# Fitting a helical minibinder to an acylphosphatase sheet

An exposed β-sheet poses a mixed chemical problem: a binder must cover aromatic rings while accommodating the charged side chains beside them. Here the sheet belongs to an acylphosphatase from Morganellaceae, and a 90-residue minibinder faces it with its second and third helices. All structures and binding effects described here are computed, not measured.

Target sequence: MTASGRYFYIYGRVQGVGFRYQTYHWANQNGIKGFVCNRDDGSVKLAVYGTEQDIEFVDEWLKAGGPPGAKVDHFFTENWKTEPIADFSVRY

Starting binder: NARRRYRRGRRLFRRHRRRFERLQRRANPRNPEVVRKLRTLRQVFLHMRRVLRILPSVPPDEVESRLQTLEQLSEIFREKAGELQAAIDA

Each candidate makes one substitution in the reference, the best binder so far, and is compared with it. The starting binder is the first reference.

## 1. Q72M

What happens when Q72M replaces an amide on helix 3 with a thioether?

Prediction: Computed binding falls sharply. Binder Q72 lies against target F76, whereas the methionine candidate has no reliably modelled complex. Methionine often suits aromatic neighbours, so this contact alone does not explain the loss.

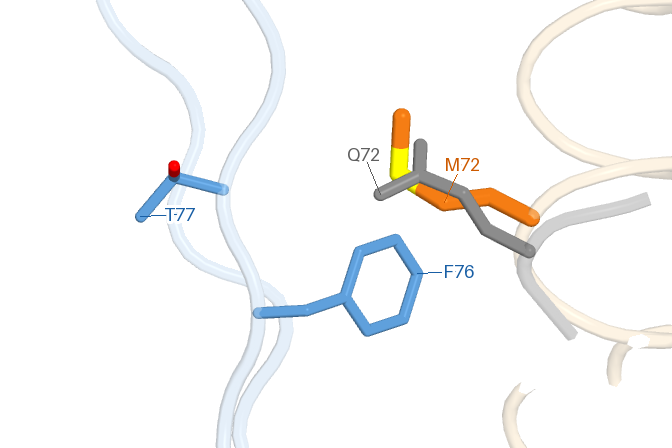
Q72M beside target F76 and T77, with the old side chain gray, the new one orange and target residues blue. These views use one predicted model apiece and draw its polar contacts as dashes; the discussion ignores those that don't recur across predictions.

## 2. H47E

How does an acid fare on helix 2, in H47E?

Prediction: The candidate is a poorer predicted binder. Binder H47 touches target Y9 and R39 and hydrogen-bonds to target Y11 and R39. The glutamate instead meets target F76 and lies near the like charge of target D41.

The pose also shifts. Binder V44, D61 and S65 gain contacts with target H74, K81 and N79, respectively, but binder Q43 loses its hydrogen bonds to the target backbone. The gains apparently cannot offset the repulsion and lost bonds.

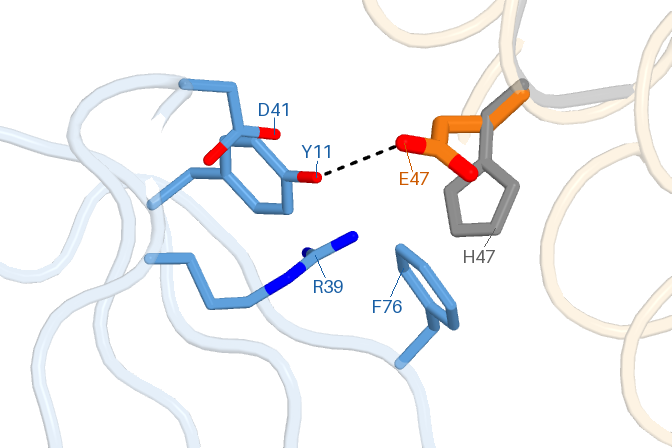
H47E near target Y11, R39, D41 and F76, with the old binder laid onto the new pose.

## 3. T40R

Does helix 2 benefit from the long, positive side chain of T40R?

Prediction: The calculation strongly disfavors it. Binder T40 rests against target D73 and hydrogen-bonds to it. Arginine could in principle pair with that acid, yet no dependable pose emerges, suggesting that size matters more here than complementary charge.

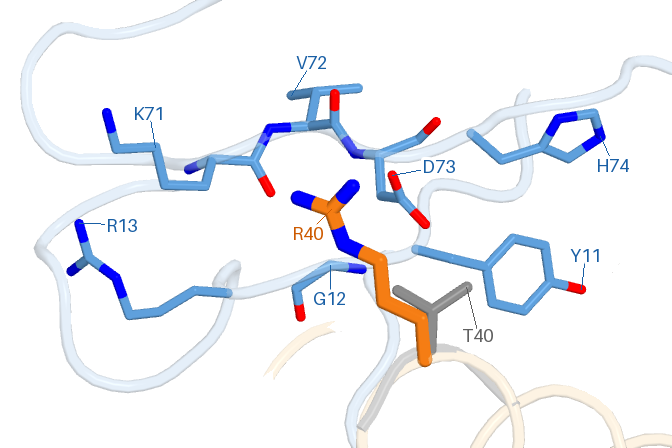
T40R laid onto the reference pose, near target Y11, R13, K71, D73 and H74.

## 4. L73F

What does an aromatic ring do on helix 3, in L73F?

Prediction: The predicted effect is large and negative. Binder L73 contacts target F76, and with phenylalanine the docking becomes uncertain. Two rings can pack well together, but this spot may lack room for a broader, more rigid side chain.

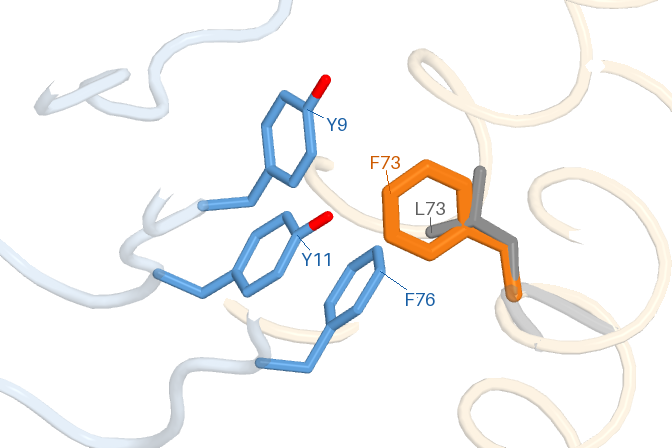
L73F laid onto the reference pose, with target Y9, Y11 and F76.

## 5. V44W

Is more hydrophobic surface on helix 2, from V44W, an advantage?

Prediction: This is a far poorer predicted binder. The small binder V44 sits against target Y11, while the tryptophan candidate cannot be placed with confidence. A bulky indole plausibly holds the helix away from the sheet.

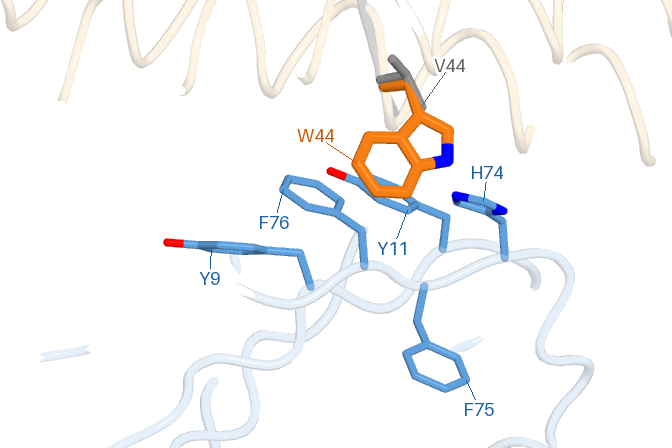
V44W laid onto the reference pose, among target Y9, Y11, H74 and F76.

## 6. T40Y

T40Y keeps a hydroxyl but mounts it on a ring; how does that compare?

Prediction: Computed binding goes down steeply. The threonine's hydrogen bond to target D73 gives way to a complex with no trustworthy geometry. Tyrosine holds its hydroxyl much farther from the backbone and, like arginine, is probably too large here.

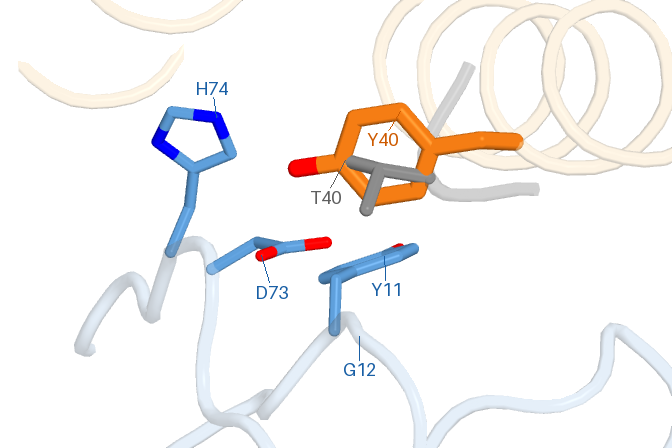
T40Y with target Y11, G12, D73 and H74.

## 7. H47W

Can another nitrogen-bearing ring serve in place of histidine, as in H47W?

Prediction: The substitution is heavily disfavored by the calculation. Binder H47 fits among target Y9, Y11 and R39, but tryptophan yields no convincing arrangement. Histidine's compact ring can both donate and accept hydrogen bonds, a combination that neither indole nor glutamate offers and that this site may need.

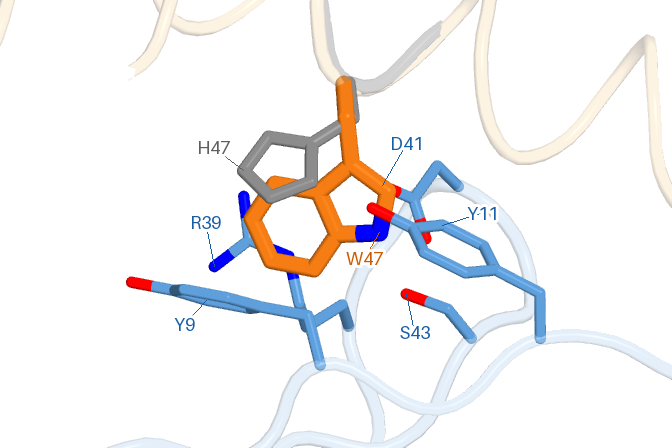
H47W laid onto the reference pose, near target Y9, Y11, R39 and D41.

## 8. L46E

What follows when L46E turns a hydrophobic residue on helix 2 into an acid?

Prediction: Computed binding goes down. Both side chains contact target D41. Binder R50 gains a salt bridge to that aspartate, while binder H47 loses its packing against target R39. That loss, or the cost of putting two acids together, may outweigh the new pair.

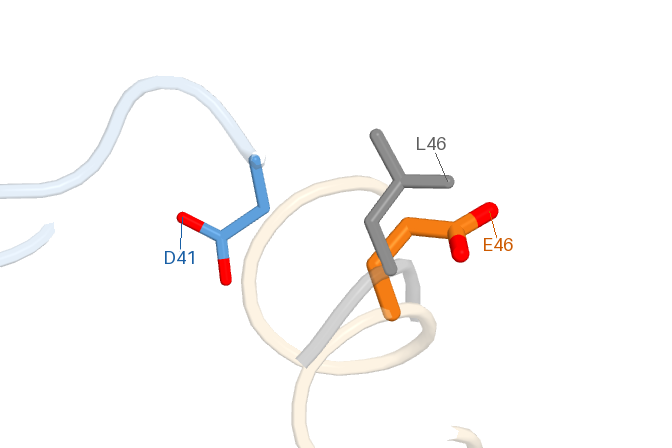
L46E beside target D41.

## 9. Q43M

How does Q43M, similar in length but less polar, behave on helix 2?

Prediction: Its predicted effect is strongly negative. Binder Q43 nestles against target Y11 and G42 and hydrogen-bonds to the backbone of target G12 and G42. Methionine cannot reproduce the amide's bonds, which likely explains why its placement is unresolved.

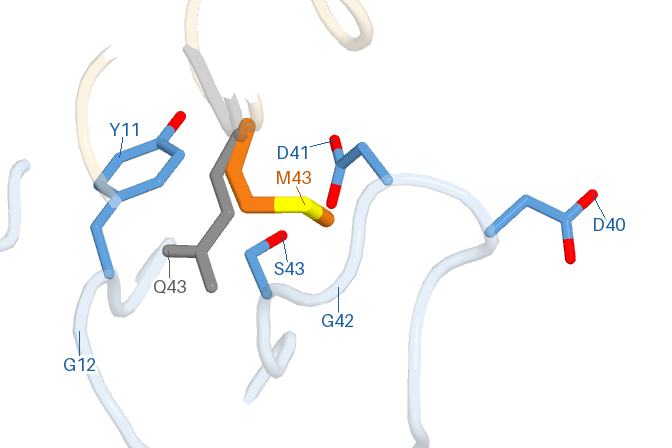
Q43M laid onto the reference pose, with target Y11, G12, D41, G42 and S43.

## 10. I76E

Does a negative charge suit helix 3, in I76E?

Prediction: The result is a much poorer predicted binder. Binder I76 lies across target H74 and F76, and the glutamate candidate has no credible bound model. A carboxylate is costly to strip of water and presumably covers those rings less well than a hydrocarbon.

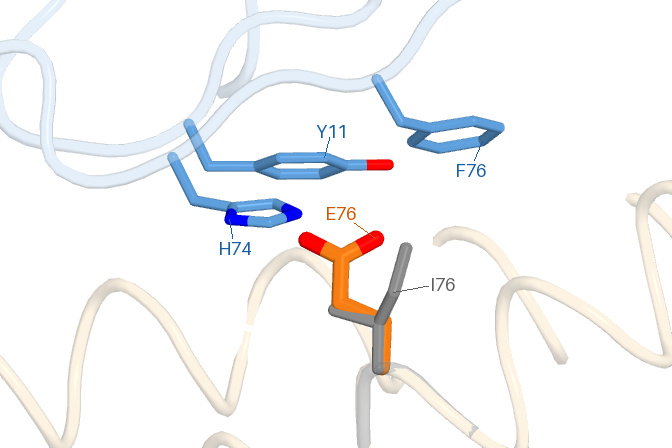
I76E laid onto the reference pose, near target Y11, H74 and F76.

## 11. S65T

What difference does one added methyl group make on helix 3, in S65T?

Prediction: Computed binding goes up. Binder S65 only grazes target E78, whereas threonine packs against it. The added carbon appears to fill spare room while preserving the hydroxyl. S65T is carried forward in the new reference.

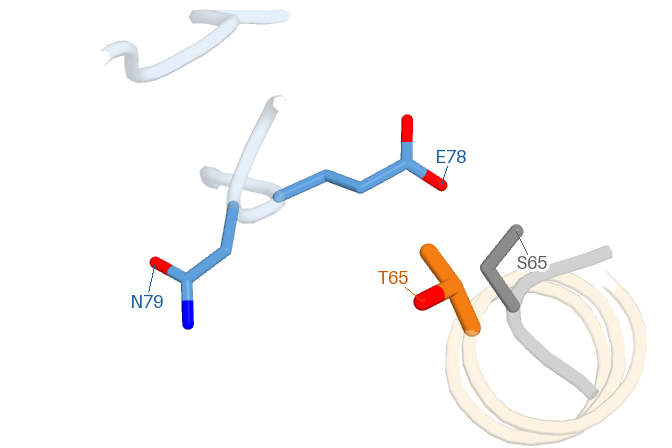
S65T with target E78 and N79.

## 12. Q72I

How does the branched hydrocarbon of Q72I compare with glutamine?

Prediction: The calculation disfavors it by a wide margin. Glutamine contacts target F76, but isoleucine leaves the binding mode in doubt. Since methionine does likewise, the amide's polarity or shape may matter, although the contacts do not show how.

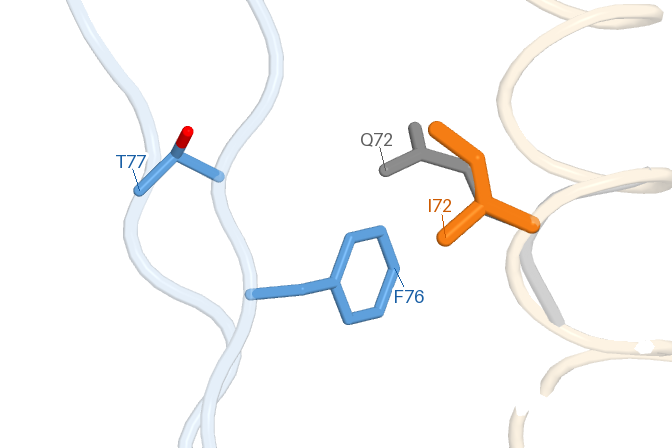
Q72I laid onto the reference pose, beside target F76 and T77.

## 13. R36A

What happens when R36A trims a charged side chain on helix 2 to a methyl group?

Prediction: The candidate is a better predicted binder. Binder R36 forms a salt bridge with target D73 in the starting model, but in the current reference it presses against the positive target K71. Alanine merely brushes target D73 and probably relieves that repulsion. R36A joins S65T in the reference.

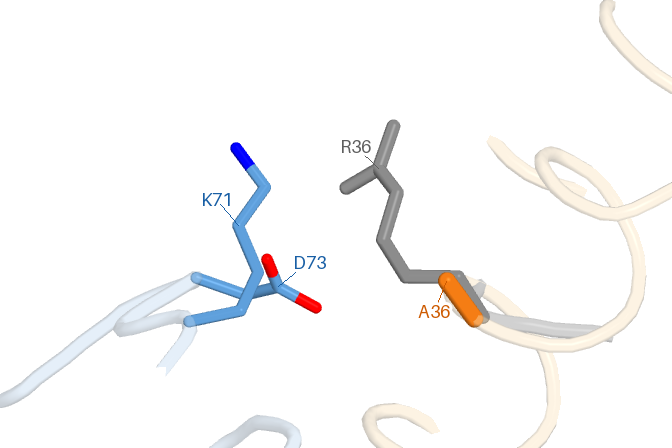
R36A near target K71 and D73.

## 14. R39D

What does reversing a charge on helix 2 do, in the binder's R39D?

Prediction: Computed binding drops greatly. Binder R39 lies along target R13, and aspartate gives no well-defined complex despite its opposite charge. Arginines can pack together through their long chains and flat ends, and a short aspartate may be unable to replace that surface.

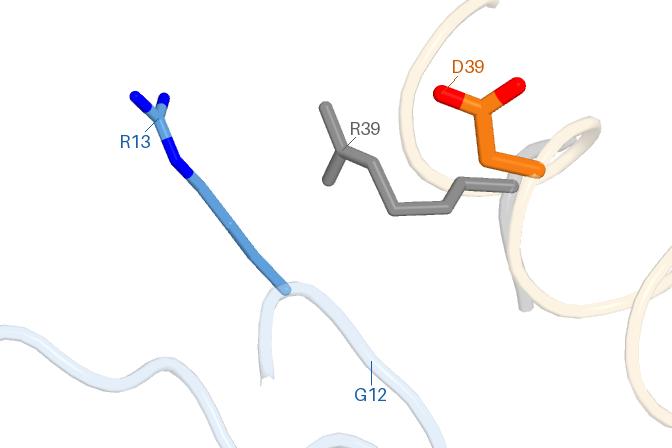
Binder R39D with target G12 and R13.

## 15. R66K

Does it matter which positive side chain helix 3 presents, as in R66K?

Prediction: The calculation strongly favors lysine. Binder R66 hardly meets target E78, while K66 both packs against it and forms a salt bridge. The charge is unchanged, so the gain likely comes from positioning it better. R66K enters the reference.

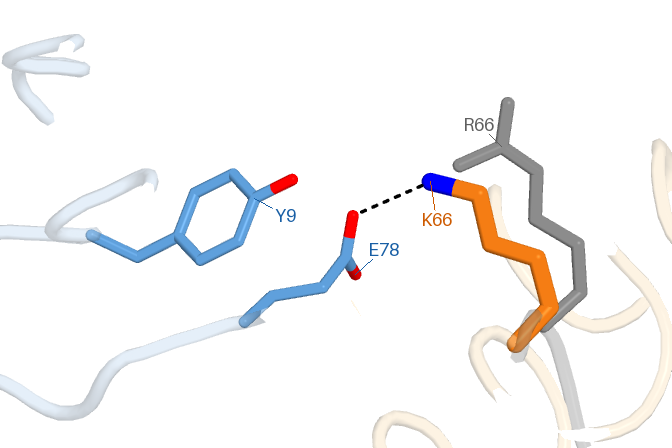
R66K with target Y9 and E78.

## 16. Q43H

Can a polar ring take over from an amide on helix 2, in Q43H?

Prediction: The predicted effect is severely negative. In this reference, binder Q43 touches target Y11, G42 and S43 and still bonds to the backbone of target G12 and G42. Histidine produces no reliable pose. Together with Q43M, this suggests that both the reach and the bonding geometry of glutamine matter.

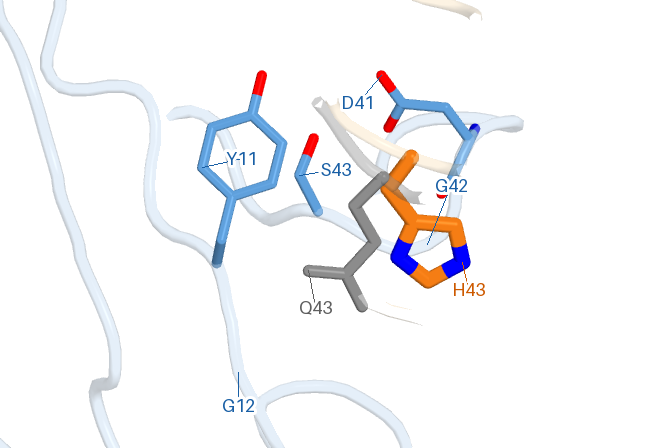
Q43H among target Y11, G12, D41, G42 and S43.

## What the target wants from a binder

The best design carries R36A+S65T+R66K. It is a far better predicted binder than the start, and its interface is modelled with confidence.

Final binder: NARRRYRRGRRLFRRHRRRFERLQRRANPRNPEVVAKLRTLRQVFLHMRRVLRILPSVPPDEVETKLQTLEQLSEIFREKAGELQAAIDA

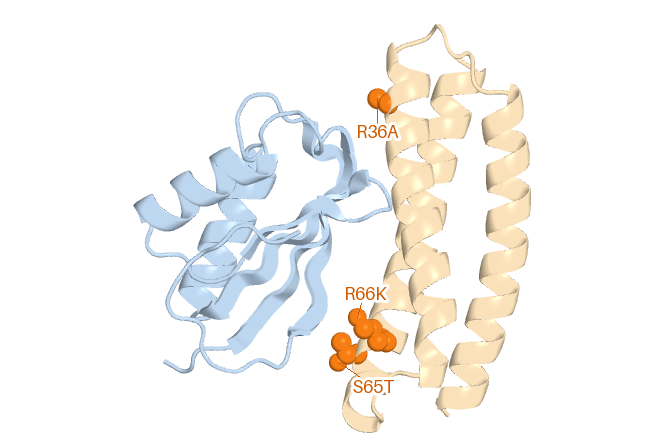
The whole final complex, with the target pale blue, the binder pale orange and the side chains of R36A+S65T+R66K as orange spheres.

On binder helix 2, the predictions favor precisely sized hydrogen-bonding groups: T40 for target D73, Q43 for the target backbone at G12 and G42, and H47 for target Y11 and R39. Around them, they favor keeping the binder's long R39, compact V44 and uncharged L46, with alanine preferred over arginine at position 36.

On helix 3, they favor keeping polar Q72 and aliphatic L73 and I76 over target F76, and meeting target E78 with T65 and K66. Binder D61, T69 and K80 also contact the target in the model, but their importance is untested.

The calculations argue against extra bulk at binder positions 40, 44, 47 and 73, acids at 39, 46, 47 and 76, and replacing the glutamines at 43 and 72. Overall, they favor preserving the close-fitting centre of the interface while adjusting packing and charge at its edges.